Substitutions in an antibody Fv designed against an HTH cro/C1-type protein

The target was an HTH cro/C1-type domain-containing protein from Eubacteriales, possibly a single domain of it: MTDSRKLKAVIIEKGFTQDQIAELIGMSSATFSYKLNNKVEFKASEILIISKVLELTTQQTMDIFFAENVENKSTKLSAST

The starting Fv, numbered sequentially along each chain (H: heavy, L: light; target residues unprefixed), was: VH: DVQLQESGPSLVKPSQTLSLTCSVTGDVSTINGLSWIRKFPGNRLEYMGYVDKDGVTNYNPSLKSRISITRDTSKNQYYLDLNSVTTEDTATYYCANGIIEYWGQGTLVTVSA VL: DIVLTQSPATLSVTPGNSVSLSCRASQSVLMMLHWYQQKSHESPRLLIKYARYRASGIPSRFRGRGRGTRFRLSINSVETEDFGMYFCQQSFGWNDTFGGGTKLEIK

Folding the sequences together gives this model.
Amino acid sequence: MTDSRKLKAVIIEKGFTQDQIAELIGMSSATFSYKLNNKVEFKASEILIISKVLELTTQQTMDIFFAENVENKSTKLSAST
Amino acid sequence: DVQLQESGPSLVKPSQTLSLTCSVTGDVSTINGLSWIRKFPGNRLEYMGYVDKDGVTNYNPSLKSRISITRDTSKNQYYLDLNSVTTEDTATYYCANGIIEYWGQGTLVTVSA
Amino acid sequence: DIVLTQSPATLSVTPGNSVSLSCRASQSVLMMLHWYQQKSHESPRLLIKYARYRASGIPSRFRGRGRGTRFRLSINSVETEDFGMYFCQQSFGWNDTFGGGTKLEIK
């Protein structure tokens, strides 16, 4: 799952537009928006390119592209005591 | 604004280890990783490797048996160690940020008996 | 490794004229191709990132284009401060690589 809010925030912080990121990875803006909204997952090769372009650390890449639902995490914590 | 500065010896004997420090000042929070690049006599540039904020490294395969890039985040310093140097390692050594946008001034290291 | 071949090796130009520098990659690097200028006794300076986006503070006379394996850097109306070395660099592959450089010199 992609954390859309974190990804959008980093794109802006690094001075890019979503259209520019799509162009850099060889993707239409429509397809990028589809993937950004979790209609289709990003491919591993796309994640690697985006991570290089946005200067993501390994941890940031995991947090953005392999995100867990925060509500699910809270539920797990409560159940496990 | 971020500033990068290389430091270390200017002369190293063959078979020894070349050790350099890159000190990062200014907006250090904008640095997510650090690259080392060298320029040989004759204007050839060579990417040596990179270390990210989490300590994950990526090394030029031609150097992988001899190179170590490390960091001390409490000091905002990054280190290059190149083992078993020869005269062919004579070059100007630069540190740069991970996307190779900001460069240090460079330091000339001569390997000579 | 991805080999970057720059041509010509040397380019002589009269100030005021325009030039174009070439960089060819041995395999596709998409748009992950960057251009640097290095003047004598200076560190390299990023000019163009990702094939066509000028770095901050770079004059508009510098323009990049290309995608895949063929890239060009254009300098319209060369100024005296533009003479020096120009390098391309790719960041697509496992190992970043640089081209051999083009020397831009006064005719």

None of these binders was made or assayed, so every structure and binding effect is a prediction.

Trial 1, H:N32→L + L:Y50→E + L:R52→Y, sharply reduced predicted binding. In the start, H:N32 in CDR-H1 hydrogen-bonded to the E55 backbone, while in CDR-L2, L:Y50 lay against F16, L24 and V53 and L:R52 formed a salt bridge with E23. The variant could not be placed reliably, but putting a carboxylate on a hydrophobic patch while removing two polar partners was plausibly costly. The start remained the incumbent.

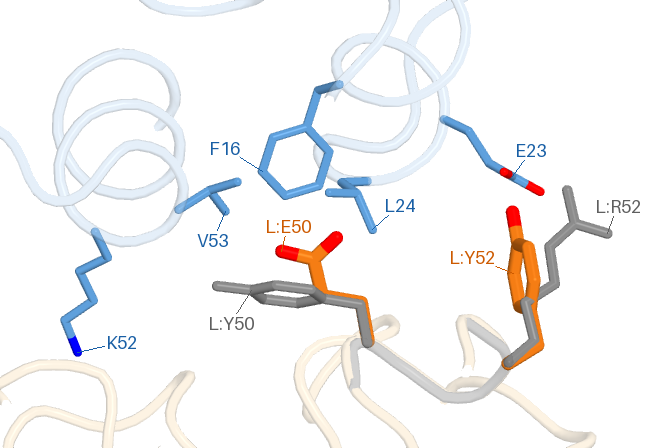
L:Y50→E + L:R52→Y laid onto the earlier pose near F16, E23, L24 and V53, with old side chains gray, new ones orange and target residues blue. Here and below, any dashes link polar atoms that lie close in one sampled model; the text follows the consensus of the predictions, so the two can differ.

With H:T30→K + H:I99→L in trial 2, predicted binding was essentially unchanged. Neither residue at H:30 held the target, and leucine in CDR-H3 rested on E55 as the similar isoleucine had. H:D54 lost its hydrogen bond to the Q59 backbone at no evident cost. Neither substitution was kept.

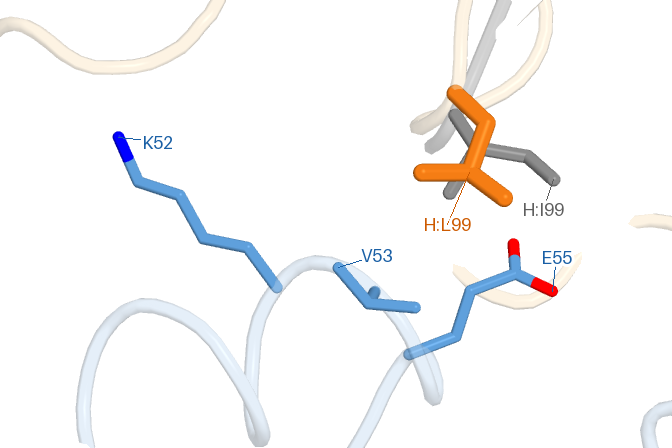
H:I99→L beside K52, V53 and E55.

Trial 3 made L:Y50→P + L:R52→K, and predicted binding was reduced. Lysine preserved the E23 salt bridge, but proline reached only L24, giving up F16 and V53. The smaller hydrophobic footprint probably outweighed a new contact between H:V56 and T58, and the incumbent stayed.

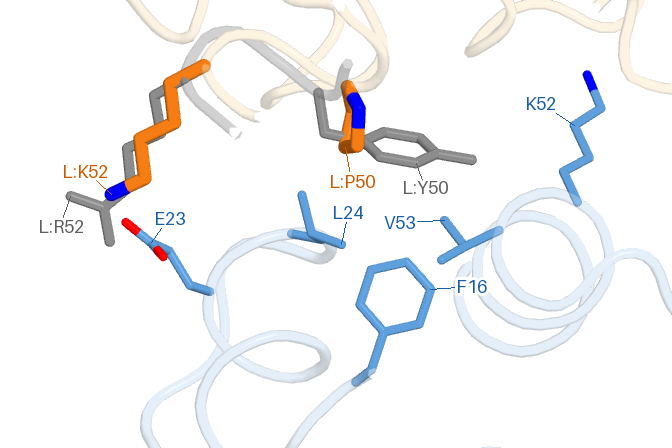
L:Y50→P + L:R52→K with F16, E23, L24 and V53.

In trial 4, H:D52→E + H:D54→E improved predicted binding. In CDR-H2, H:D52 had only grazed T58, whereas H:E52 packed against T57 and T58 and hydrogen-bonded to both the backbone and side chain of T58. H:E54 traded the Q59 bond for packing and a hydrogen bond with T57. An extra methylene apparently brought each carboxylate within reach of the threonines, where a target loop enters a helix. This became the incumbent.

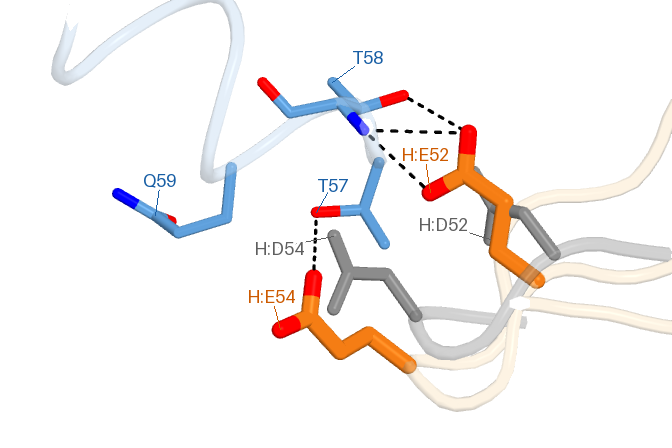
H:D52→E + H:D54→E with T57, T58 and Q59.

Predicted binding was greatly reduced by H:V56→H + H:I99→F in trial 5. Histidine pressed on T58, which valine had only brushed, and phenylalanine still met E55, but H:N32 lost its bond to the E55 backbone. The two rings may have displaced the heavy chain, and both were dropped.

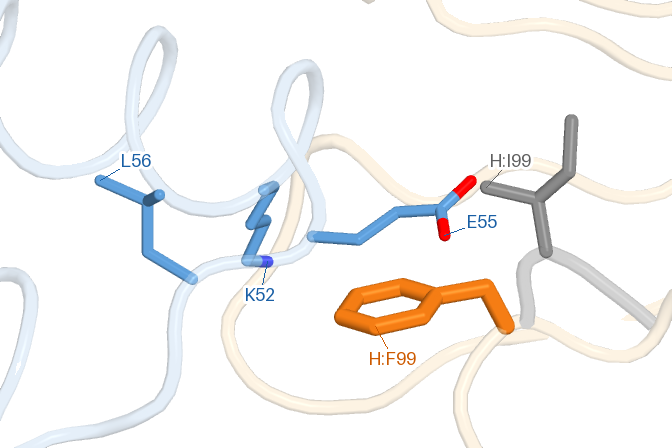
H:I99→F next to K52, E55 and L56.

Trial 6 combined H:K53→T + L:L30→F + L:Y50→K and strongly reduced predicted binding, leaving the incumbent in place. H:K53 had been marginal at T57, as had L:L30 at L24 and I49. No dependable pose emerged, though replacing L:Y50 with a charge on the hydrophobic patch was again a reasonable suspect.

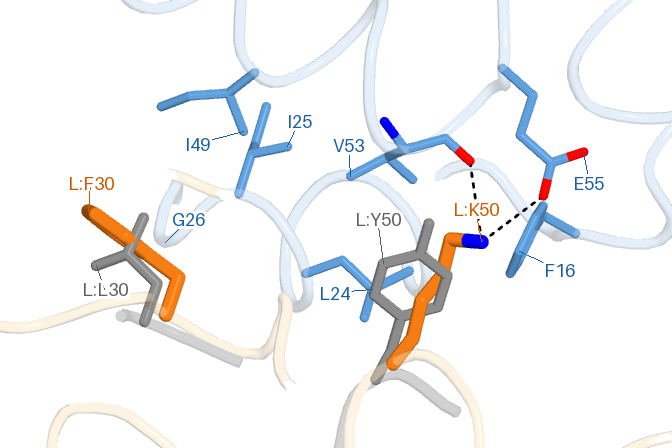
L:L30→F + L:Y50→K among F16, L24, I49 and V53.

L:Y50→F + L:Y53→A, in trial 7, left predicted binding about the same and was not adopted. Phenylalanine kept L24 and V53 but not F16, and alanine gave up the packing on Q20 and hydrogen bond to E23 that L:Y53 had supplied. L:M32 slipped off I49, while the H:I99 backbone gained a bond to E55. The ring at L:50 seemed to matter more than its hydroxyl, and L:Y53 looked dispensable in this setting.

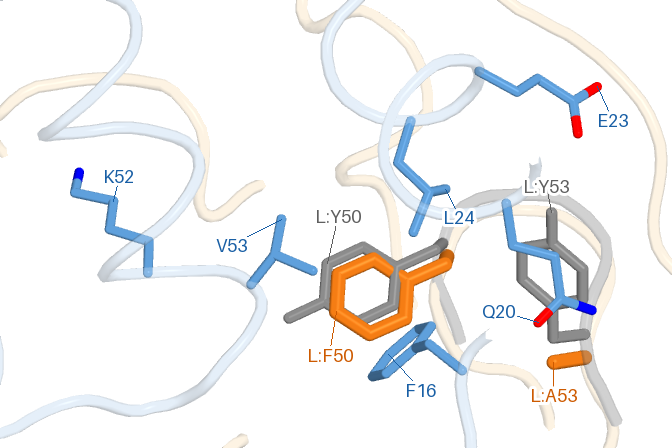
L:Y50→F + L:Y53→A with F16, Q20, E23, L24 and V53.

Trial 8, L:M32→Y + L:R52→V, left predicted binding much reduced and was discarded. Flexible L:M32 in CDR-L1 had fitted against I49, K52 and V53 on one helix. A rigid ring might not fit there, and valine could not pair with E23, but the pose was too uncertain to confirm either explanation.

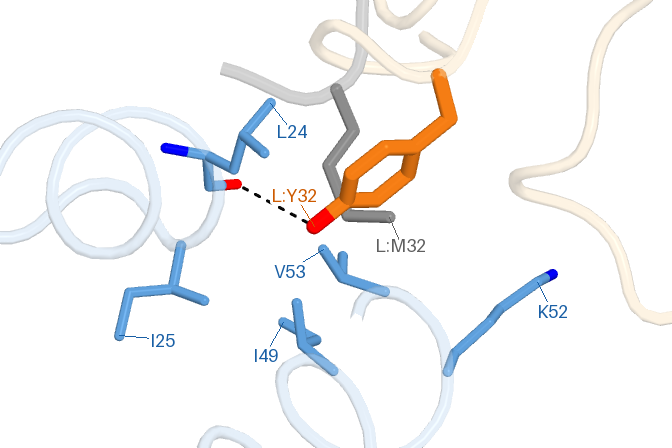
L:M32→Y facing L24, I49, K52 and V53.

In trial 9, H:E52→Q + H:E54→R reduced predicted binding severely. Both carboxylates serving T57 and T58 were gone, one neutralized and the other replaced by a positive group. With no reliable pose, I could only infer that this site preferred acidic hydrogen-bond acceptors. The glutamates stayed.

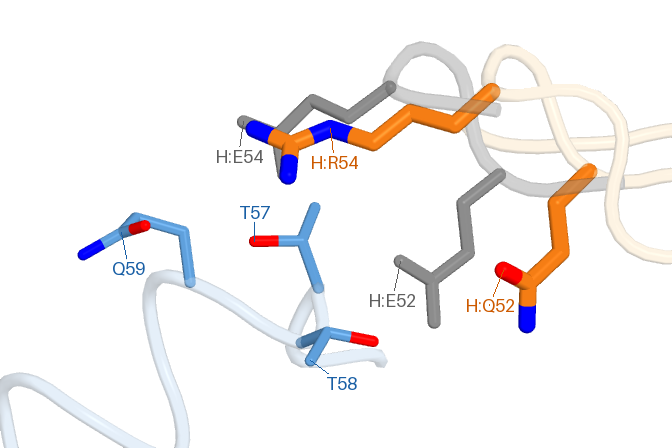
H:E52→Q + H:E54→R near T57, T58 and Q59.

A large reduction in predicted binding followed H:E52→S + L:S91→E in trial 10. Serine, presumably too short, lost all of the glutamate's hold on T57 and T58, and H:N32 let go of E55 and T57. L:E91 in CDR-L3 kept the backbone bond to K52 without adding a salt bridge. The losses lay in the heavy chain, and the incumbent stood.

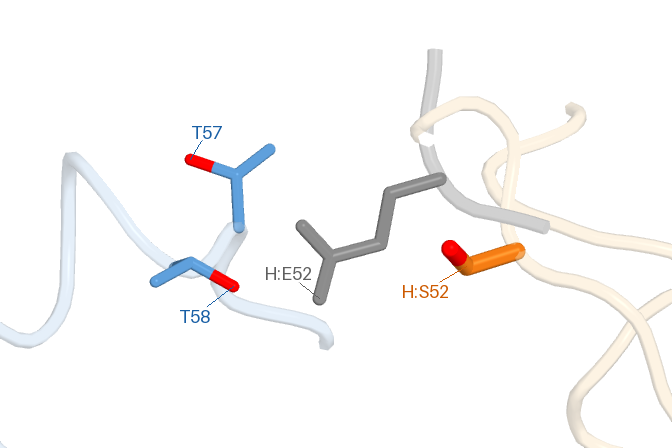
H:E52→S beside T57 and T58.

Trial 11 introduced H:E52→Y + L:R52→Y + L:G93→Q, and predicted binding was heavily reduced. H:Y52 covered both threonines without hydrogen-bonding to them, L:Y52 lost E23, and L:Q93 retained the backbone bond to K52. Light-chain packing on K52, F16 and Q20 also thinned. New bonds from H:E54 to T58 and Q59, and H:V56 packing on T58, evidently did not compensate, and nothing was carried forward.

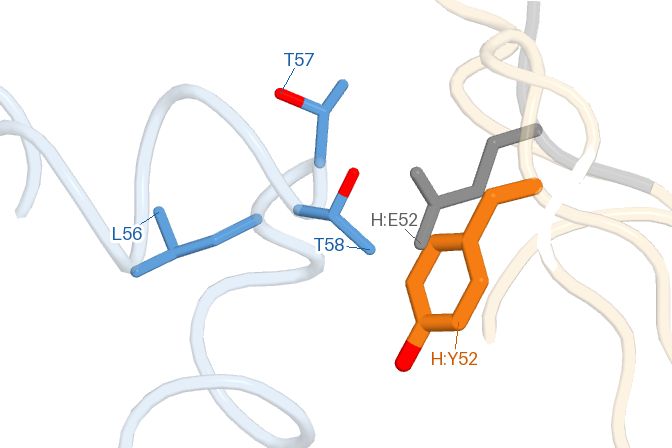
H:E52→Y with L56, T57 and T58.

For L:Y53→F + L:S91→F in trial 12, predicted binding was reduced, so the incumbent held. L:F53 kept Q20 but lost the E23 hydrogen bond, L:F91 kept its backbone bond to K52, and L:Y50 gained one to the V53 backbone. Since trial 7 had tolerated losing the same E23 bond, bulk at L:91 may have contributed, although the contacts did not show this.

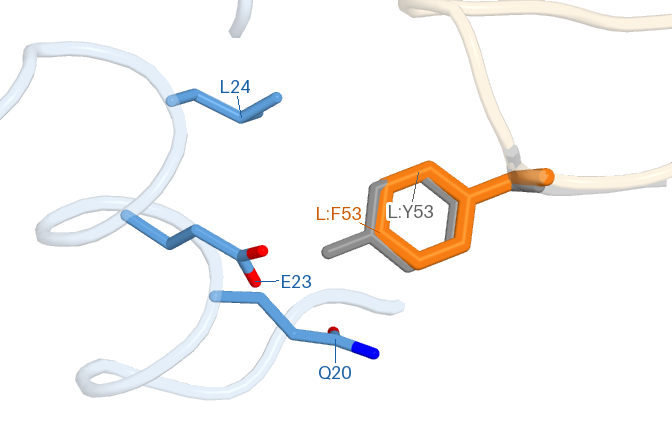
L:Y53→F with Q20, E23 and L24.

Trial 13, H:E54→S + H:G98→Y, brought a steep reduction in predicted binding and was rejected. Serine lost both the bond and the packing with T57, while tyrosine lay against E55, which glycine had scarcely reached. Lost reach in CDR-H2, crowding in CDR-H3, or both could have been responsible.

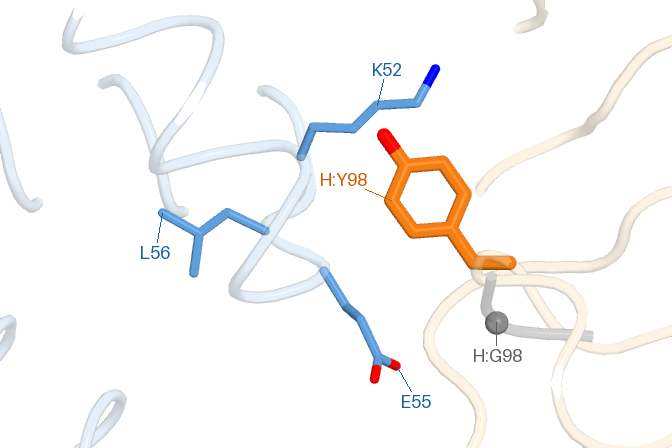
H:G98→Y near K52, E55 and L56.

With H:I99→N + L:D96→Y in trial 14, predicted binding improved. Asparagine kept the packing on E55 and added a hydrogen bond, its amide a natural partner for a carboxylate. L:Y96 only skimmed K52, surrendering the aspartate's salt bridge. The new bond may have outweighed that loss, but the substitutions were not tested separately. Both entered the incumbent.

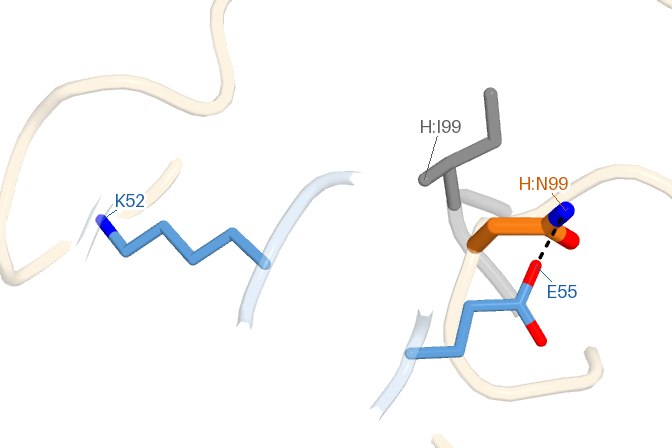
H:I99→N beside K52 and E55.

Trial 15 paired H:E52→I + L:Y53→F, greatly reducing predicted binding, and neither was retained. No trustworthy pose was found. Isoleucine could not make the glutamate's bonds to T58, nor phenylalanine the tyrosine's to E23. The former seemed the likelier cause, since every variant replacing H:E52 had fared poorly, though always alongside other substitutions.

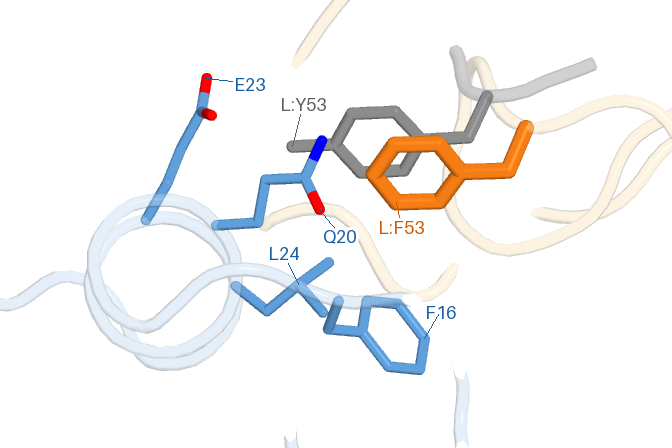
L:Y53→F near F16, Q20, E23 and L24.

In trial 16, L:V29→I + L:L30→E + L:W94→D improved predicted binding and gave a new incumbent. L:29 in CDR-L1 and L:94 in CDR-L3 had no stable target contact before or after, and L:E30 merely grazed I49, where leucine had grazed L24 as well. These contacts did not explain the gain.

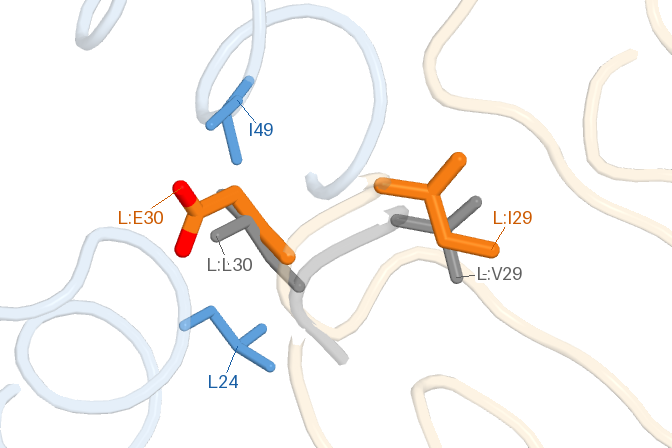
L:V29→I + L:L30→E with L24 and I49.

That design was the best overall, carrying the substitutions of trials 4, 14 and 16, with a confidently modelled interface and predicted binding greatly improved over the start: VH: DVQLQESGPSLVKPSQTLSLTCSVTGDVSTINGLSWIRKFPGNRLEYMGYVEKEGVTNYNPSLKSRISITRDTSKNQYYLDLNSVTTEDTATYYCANGNIEYWGQGTLVTVSA VL: DIVLTQSPATLSVTPGNSVSLSCRASQSIEMMLHWYQQKSHESPRLLIKYARYRASGIPSRFRGRGRGTRFRLSINSVETEDFGMYFCQQSFGDNYTFGGGTKLEIK

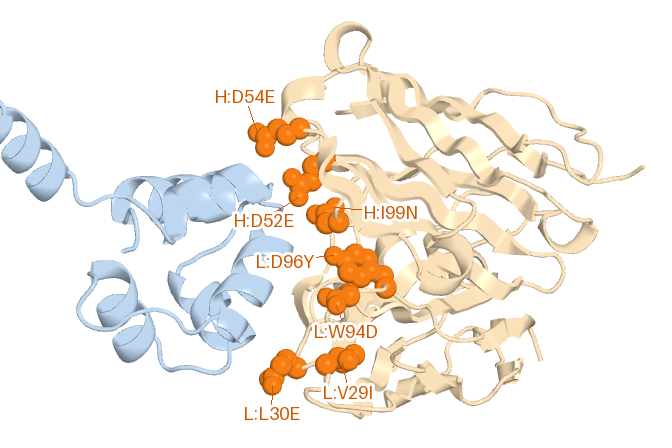
The final complex, with the target pale blue, the binder pale orange and side chains that differ from the start as orange spheres.

On the heavy chain, the predictions favored long acidic side chains at H:52 and H:54 for T57 and T58, and small amides at H:32 and H:99 for the backbone and side chain of E55. H:E101 remained close to E55, a possible repulsion that no trial addressed.

On the light chain, they favored an aromatic ring at L:50 over F16, L24 and V53, with methionines at L:31 against E23 and L24 and at L:32 against I49, K52 and V53. E23 was best served by a positive residue at L:52, supported by hydrogen bonds from the more dispensable L:Y53 and, to its backbone, from framework L:R67. K52 was held by the backbone of L:91 to L:93, and its salt bridge to L:96 could be given up.

The predictions argued against charge or proline at L:50, uncharged residues at L:52, and replacing either CDR-H2 glutamate. New rings at L:32, L:91, H:98 or H:99 also accompanied reduced predicted binding. Because every trial combined substitutions, each of these preferences remains an inference.